Minibinder mutants against a DUF6504 domain-containing protein

The target is a DUF6504 domain-containing protein from Nocardiopsaceae, possibly a single domain of it.

Target sequence: MSLLNEQIDVRSTHGGNPAQFTWRGHTFRVRRVIGDWPARAESPGAPATQVHLLRVSAESEAGHPSIIDITRDAASDTWTMRRQWQ

Starting binder, the first parent sequence: MLERIRRQARAILEETRELLRESGEGDGEAGRRFLYRNLEAVRDVMSRNGYAREADEVFRELAPQL

Backbone model:
């Protein structure tokens, strides 16, 4: 699947780790954070910014597990959907 | 299905290696543990999707290469 740059709503735990998010009308529950590292976010027509890339294991409401990459821009406190691995 | 799982596992590992190189951590033990953790995640997800046998086979093939 191609890389995405769709803003998503993320509910986080007390410690700031994502717990749940909605993407394209589907709710995903985060089961585990596989990795968290700094990355550069590049968008057409915008300068590159520093974000944190999180790779998570998540399940849809239907119980279908997948690995999903999401990014957090801490300066604006926004999250974007980057990729759903199959 | 086996080839699809193999392709996705390799793609995840390749991207993870690139991220580790950019962070300066690509050649160490911590980097290898992180790659292994990612491969474990693929196995777990594919097993829960009903492809445990294929997932185990891909894991056995790729884990020694880390």
């Amino acid at each position: 699947m191609s890389l995405l740059n769709e803003q998503i709503d993320v509910r986080s735990t007390h410690g700031g780790n994502p717990a749940q998010f909605t993407w394209r009308g589907h709710t995903f529950r985060v089961r585990r954070v596989i990795g968290d590292w700094p990355a550069r976010a590049e968008s057409p027509g915008a300068p590159a910014t520093q974000v944190h890339l999180l790779r998570v294991s998540a399940e849809s409401e239907a119980g279908h597990p997948s690995i999903i990459d999401i990014t957090r821009d801490a300066a604006s406190d926004t999250w974007t959907m980057r990729r759903q691995w199959q | 299905m086996l080839e699809r799982i193999r392709r996705q596992a390799r793609a995840i590992l390749e991207e993870t290696r690139e991220l580790l190189r950019e962070s300066g951590e690509g050649d160490g033990e911590a980097g290898r543990r992180f790659l292994y953790r990612n491969l474990e995640a693929v196995r777990d997800v594919m097993s829960r999707n009903g492809y445990a046998r294929e997932a185990d086979e891909v894991f056995r093939e790729l884990a020694p290469q880390l």

Nothing here comes from a binding experiment; the structures and outcomes are all predictions.

What does L19V+V45L do to the binder?

Prediction: A large predicted loss. In the parent sequence, L19 on helix 1 rests on target W37 and L53, and V45 on helix 2 covers target P65, S66 and I67. The mutant cannot be placed reliably, so neither edit can be singled out.

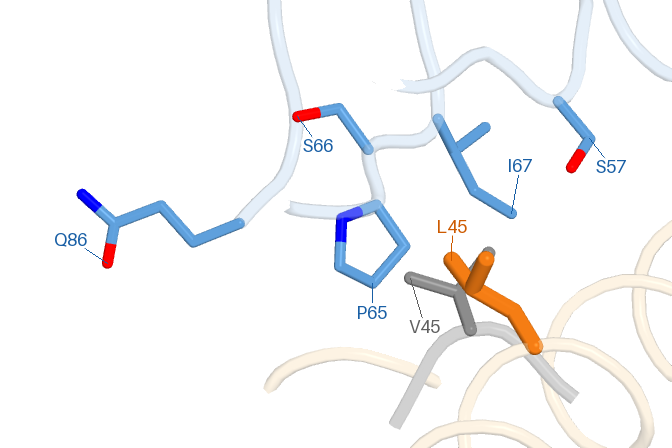
V45L beside target P65, S66 and I67, with the old side chain gray, the new one orange and target residues blue. Each close-up shows one of several predicted models, with close polar atoms joined by dashes; the description keeps to bonds found in a majority of the models.

How does V45M+R48E fare?

Prediction: Predicted affinity is much lower, and no dependable binding mode emerges. Binder R48 normally forms a salt bridge with target E59 and a hydrogen bond with target S57. Reversing its charge may turn attraction into repulsion, though the longer methionine could also contribute.

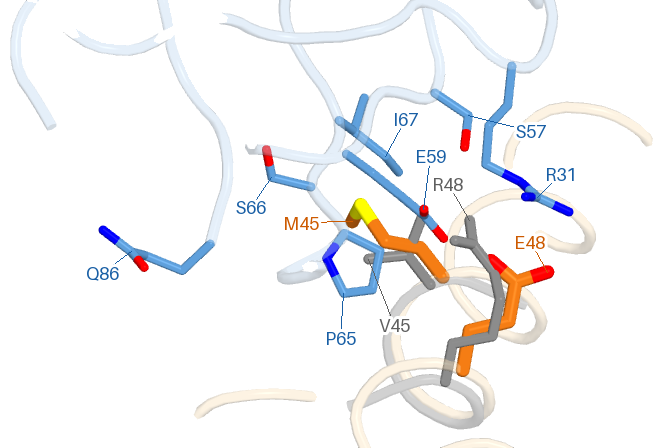
V45M+R48E laid onto the parent's pose, near target S57, E59 and P65.

What follows from Q8L+M46P?

Prediction: Predicted affinity is lower. Binder L8 sits more closely on target W85 and Q86 than the glutamine does, but helix 2 loses its hydrogen bonds to target S57 and the P65 backbone. Proline lacks a backbone amide hydrogen and probably distorts this helix.

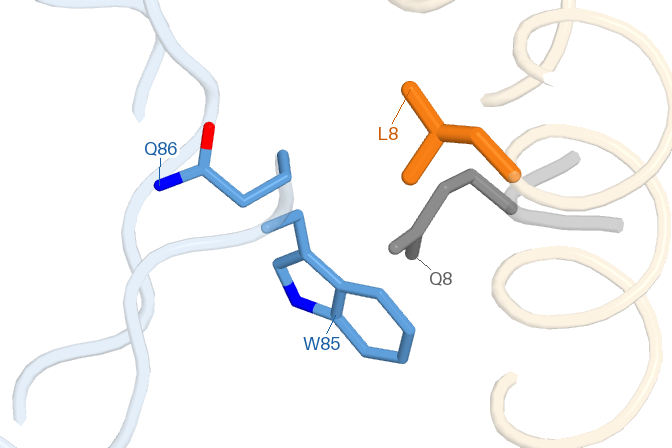
Q8L next to target W85 and Q86.

What about N38F+D44E?

Prediction: The predicted loss is large, and the mutant's position on the target is uncertain. Binder N38 hydrogen-bonds to target R55, which a phenylalanine side chain cannot do. Binder D44 only grazes target R32, so N38F seems the likelier cause.

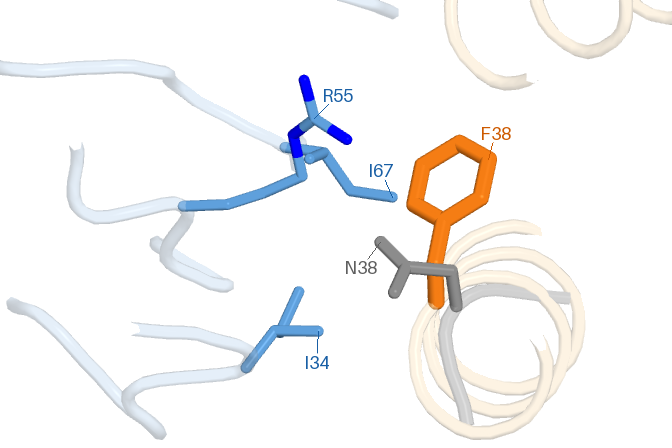
N38F among target I34, R55 and I67.

How does L19W+N38A compare with the parent sequence?

Prediction: Predicted affinity is far lower, with no trustworthy model of the complex. Alanine removes the amide that binder N38 offers target R55, while tryptophan may be too bulky for the leucine's place against target W37 and L53. Either could be responsible.

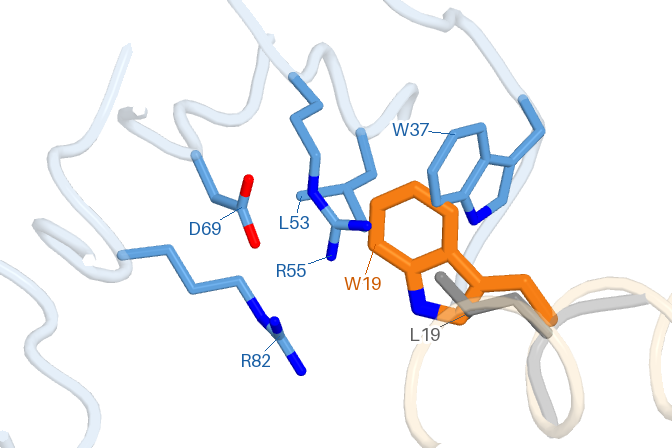
L19W laid onto the parent's pose, near target W37, L53 and R55.

What happens with Q8T+E15S?

Prediction: A predicted gain, and this mutant becomes the parent sequence. Binder T8 hydrogen-bonds to the backbone of target Q86, a residue the glutamine only brushes. Binder E15 forms salt bridges with target R55, R82 and R83 but lies near the target's negative D69; serine avoids that repulsion, hydrogen-bonds to R55 and stays against target W85. Both edits may help.

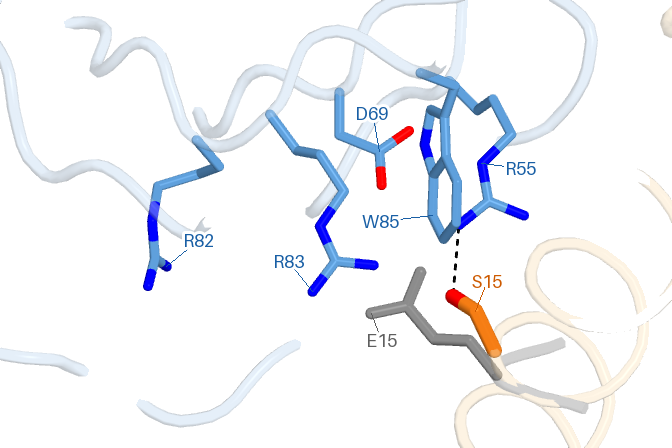
E15S with target R55, D69, R82, R83 and W85.

Where does L20V+E22Q leave the binder?

Prediction: Predicted affinity is about the same, so the edits are not kept. Leucine and valine at binder position 20 both merely skim target W37, and neither side chain at 22 makes a lasting contact.

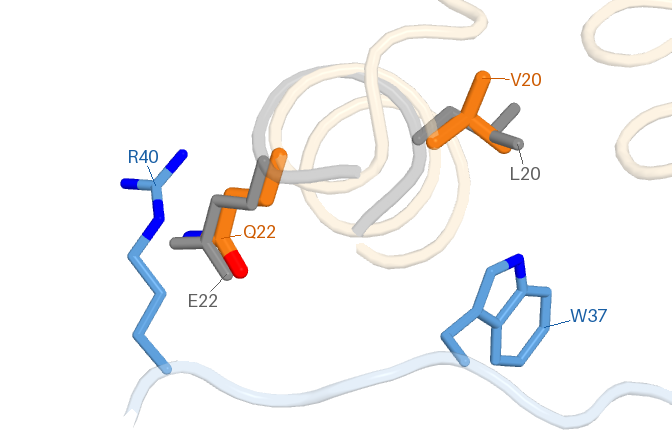
L20V+E22Q near target W37 and R40.

What is the effect of E22D+N49F?

Prediction: A large predicted loss, with no settled placement on the target. Binder N49 lies against target P65 and hydrogen-bonds to its backbone. Phenylalanine cannot supply that bond, and its rigid ring may fit poorly. Binder E22 has no stable contact, making its edit the weaker suspect.

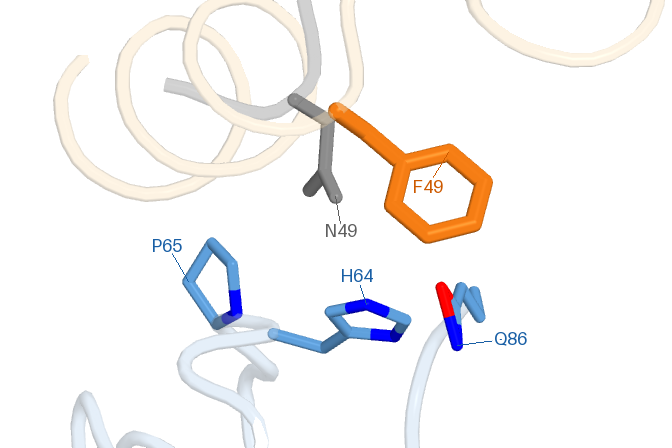
N49F beside target H64, P65 and Q86.

How does L19P+E22F turn out?

Prediction: Predicted affinity is much lower. Binder P19 still touches target W37 and binder F22 stays unengaged, while binder S23 loses its contact with target P38. These small shifts hardly explain the drop; proline probably disrupts helix 1.

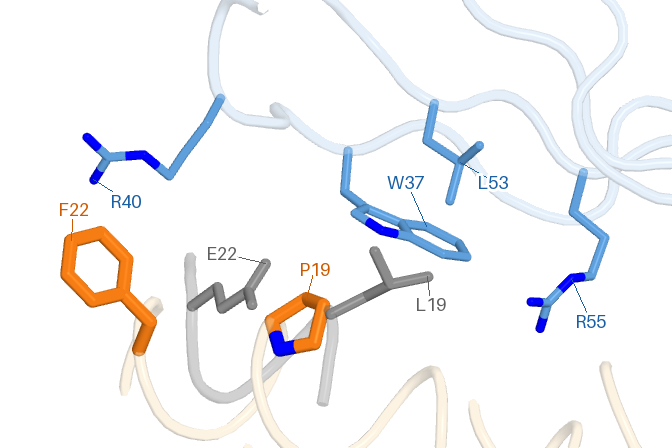
L19P+E22F with target W37, R40, L53 and R55.

What does F34S+N49R do?

Prediction: Predicted affinity is higher, and both edits enter the parent sequence. Binder R49, like the asparagine, rests on target P65 and hydrogen-bonds to its backbone. Binder position 34 makes only glancing contact with target W37 before and after. The contacts do not explain the gain.

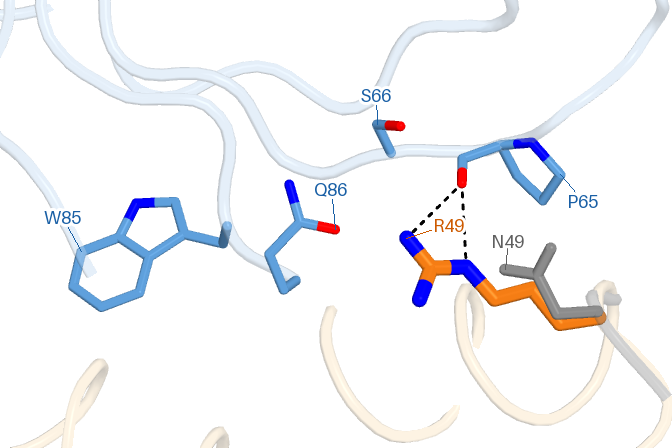
N49R near target P65, S66, W85 and Q86.

What comes of I12F+N38Q?

Prediction: A predicted loss. Binder F12 keeps the isoleucine's contacts with target I67 and W85 and also reaches target R55. Binder Q38 meets target W37 and hydrogen-bonds to the backbone of target I34, but gives up the bond to R55. That missing bond, or crowding by the ring, may be the cost.

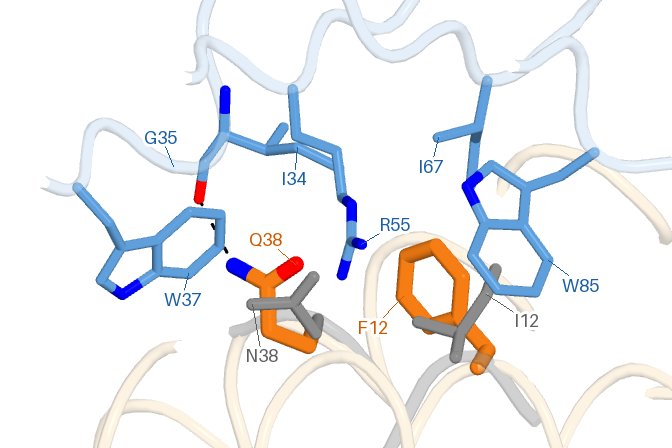
I12F+N38Q among target I34, W37, R55, I67 and W85.

How does the binder respond to L19V+S23V?

Prediction: Predicted affinity is essentially unchanged, and the parent sequence stays. Binder V19 keeps target W37 but no longer reaches L53, while binder V23 takes the serine's place on target P38. L19V is thus tolerated here, hinting that its earlier loss involves V45L or the different parent.

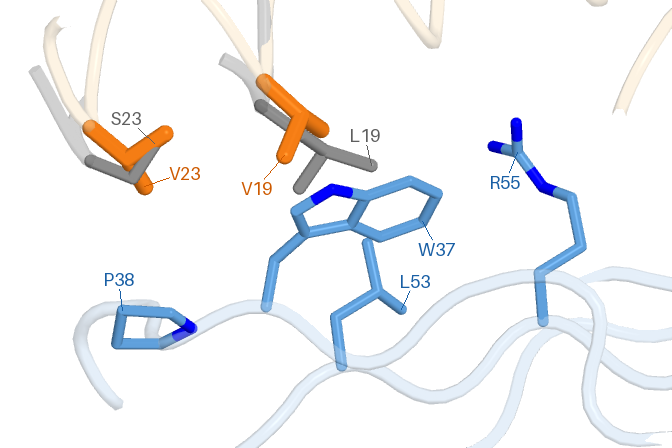
L19V+S23V beside target W37, P38 and L53.

And E22A+V45M?

Prediction: There is no clear predicted gain or loss, and the mutant is set aside. Binder M45 covers target P65, S66 and I67 as valine does, and binder position 22 remains without a steady partner. This points to R48E as the problem in V45M+R48E, although the parent sequence has since changed.

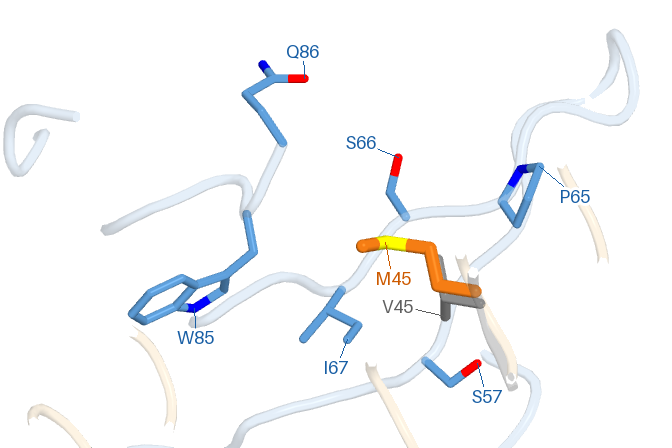
V45M against target P65, S66 and I67.

What does R37L+R49A change?

Prediction: Predicted affinity holds about level, and neither edit is carried forward. Binder position 37 only brushes target I34 either way. Binder A49 still touches target P65 without the hydrogen bond, suggesting that the bond is dispensable here and that N49F may suffer more from its shape.

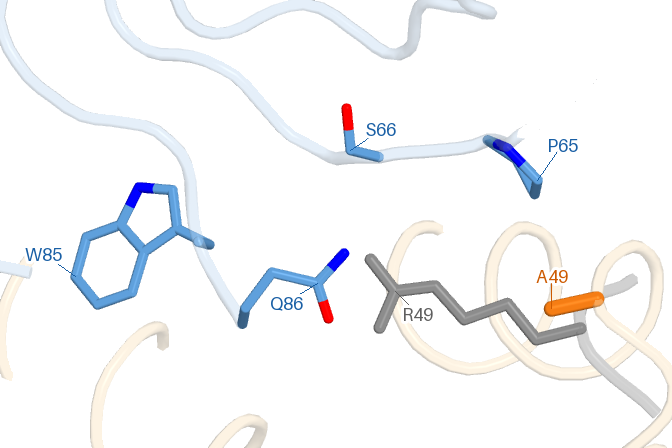
R49A with target P65, S66, W85 and Q86.

How does I12Y+L19Y perform?

Prediction: Predicted affinity is lower. Both tyrosines keep their predecessors' contacts and also press on target R55, and binder Y19 hydrogen-bonds to target D69. However, binder T8 loses its bond to the backbone of target Q86, so the larger rings may be displacing helix 1.

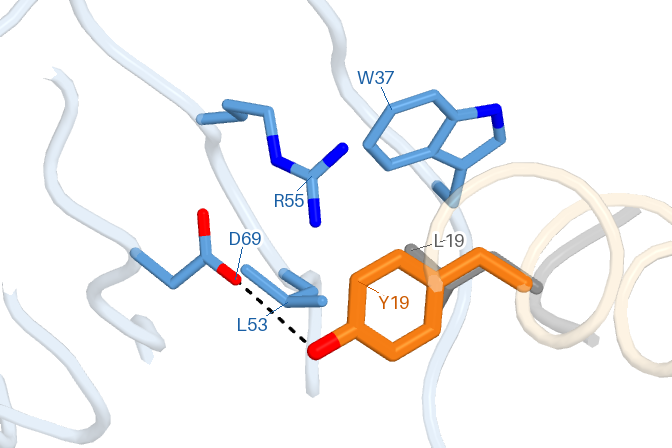
L19Y among target W37, L53, R55 and D69.

What results from S15D+N38Q?

Prediction: Predicted affinity is similar, and the parent sequence is retained. Binder D15 forms salt bridges with target R55 and R83, perhaps offset by repulsion from target D69. Binder Q38 again reaches target I34 and W37, but now keeps the hydrogen bond to R55, which may explain why it is tolerated here.

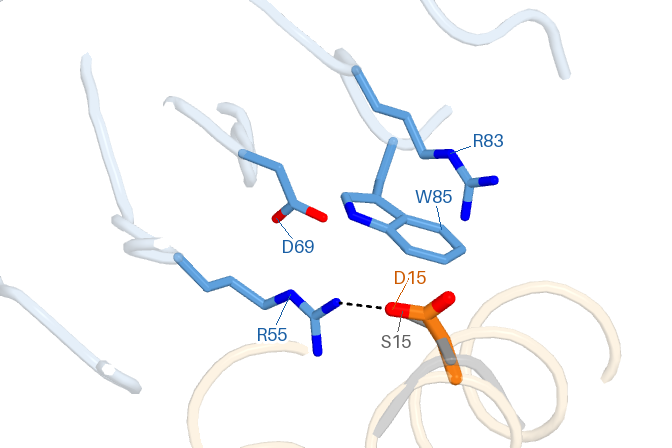
S15D beside target R55, D69, R83 and W85.

Which design is best overall?

The binder carrying Q8T+E15S+F34S+N49R shows a large predicted gain over the start and has a confidently modelled interface.

Its sequence: MLERIRRTARAILESTRELLRESGEGDGEAGRRSLYRNLEAVRDVMSRRGYAREADEVFRELAPQL

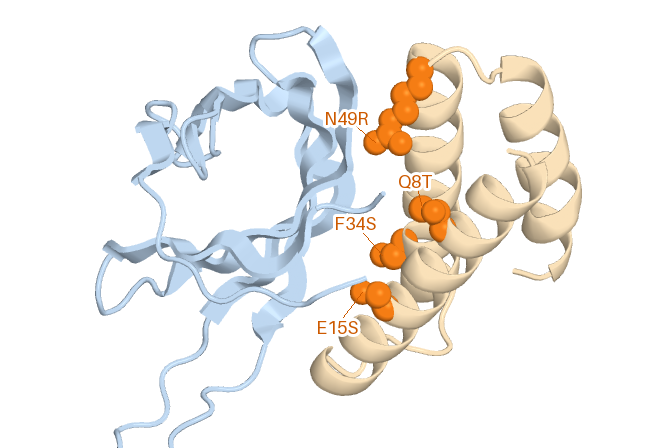
The whole final complex, with the target pale blue, the binder pale orange and the side chains of Q8T+E15S+F34S+N49R as orange spheres.

What does this target want from a binder?

The predictions favor moderately sized nonpolar side chains on the target's hydrophobic patches: binder I12 on target I67 and W85, binder L19 on target W37 and L53, and binder V45 across target P65 to I67. Valine at 19 and methionine at 45 are each tolerated in the final background. Binder A41 adds packing on target I34, and binder S23 on target P38.

They also favor hydrogen-bonding partners for target R55, supplied by binder S15, T16 and N38. Every mutant that gives up the bond from position 38 shows a predicted loss, though each carries another edit. Binder T8 bonds to the backbone of target Q86, and binder R48, lying on target R31 and P65, appears worth keeping. Binder position 49 accepts asparagine, arginine or alanine. Both gains come from paired edits, so no single edit earns the credit.

The predictions argue against proline within either binder helix, a negative charge at 48, and aromatic rings at 12, 19, 38 or 49. Extra contacts alone do not ensure higher predicted affinity.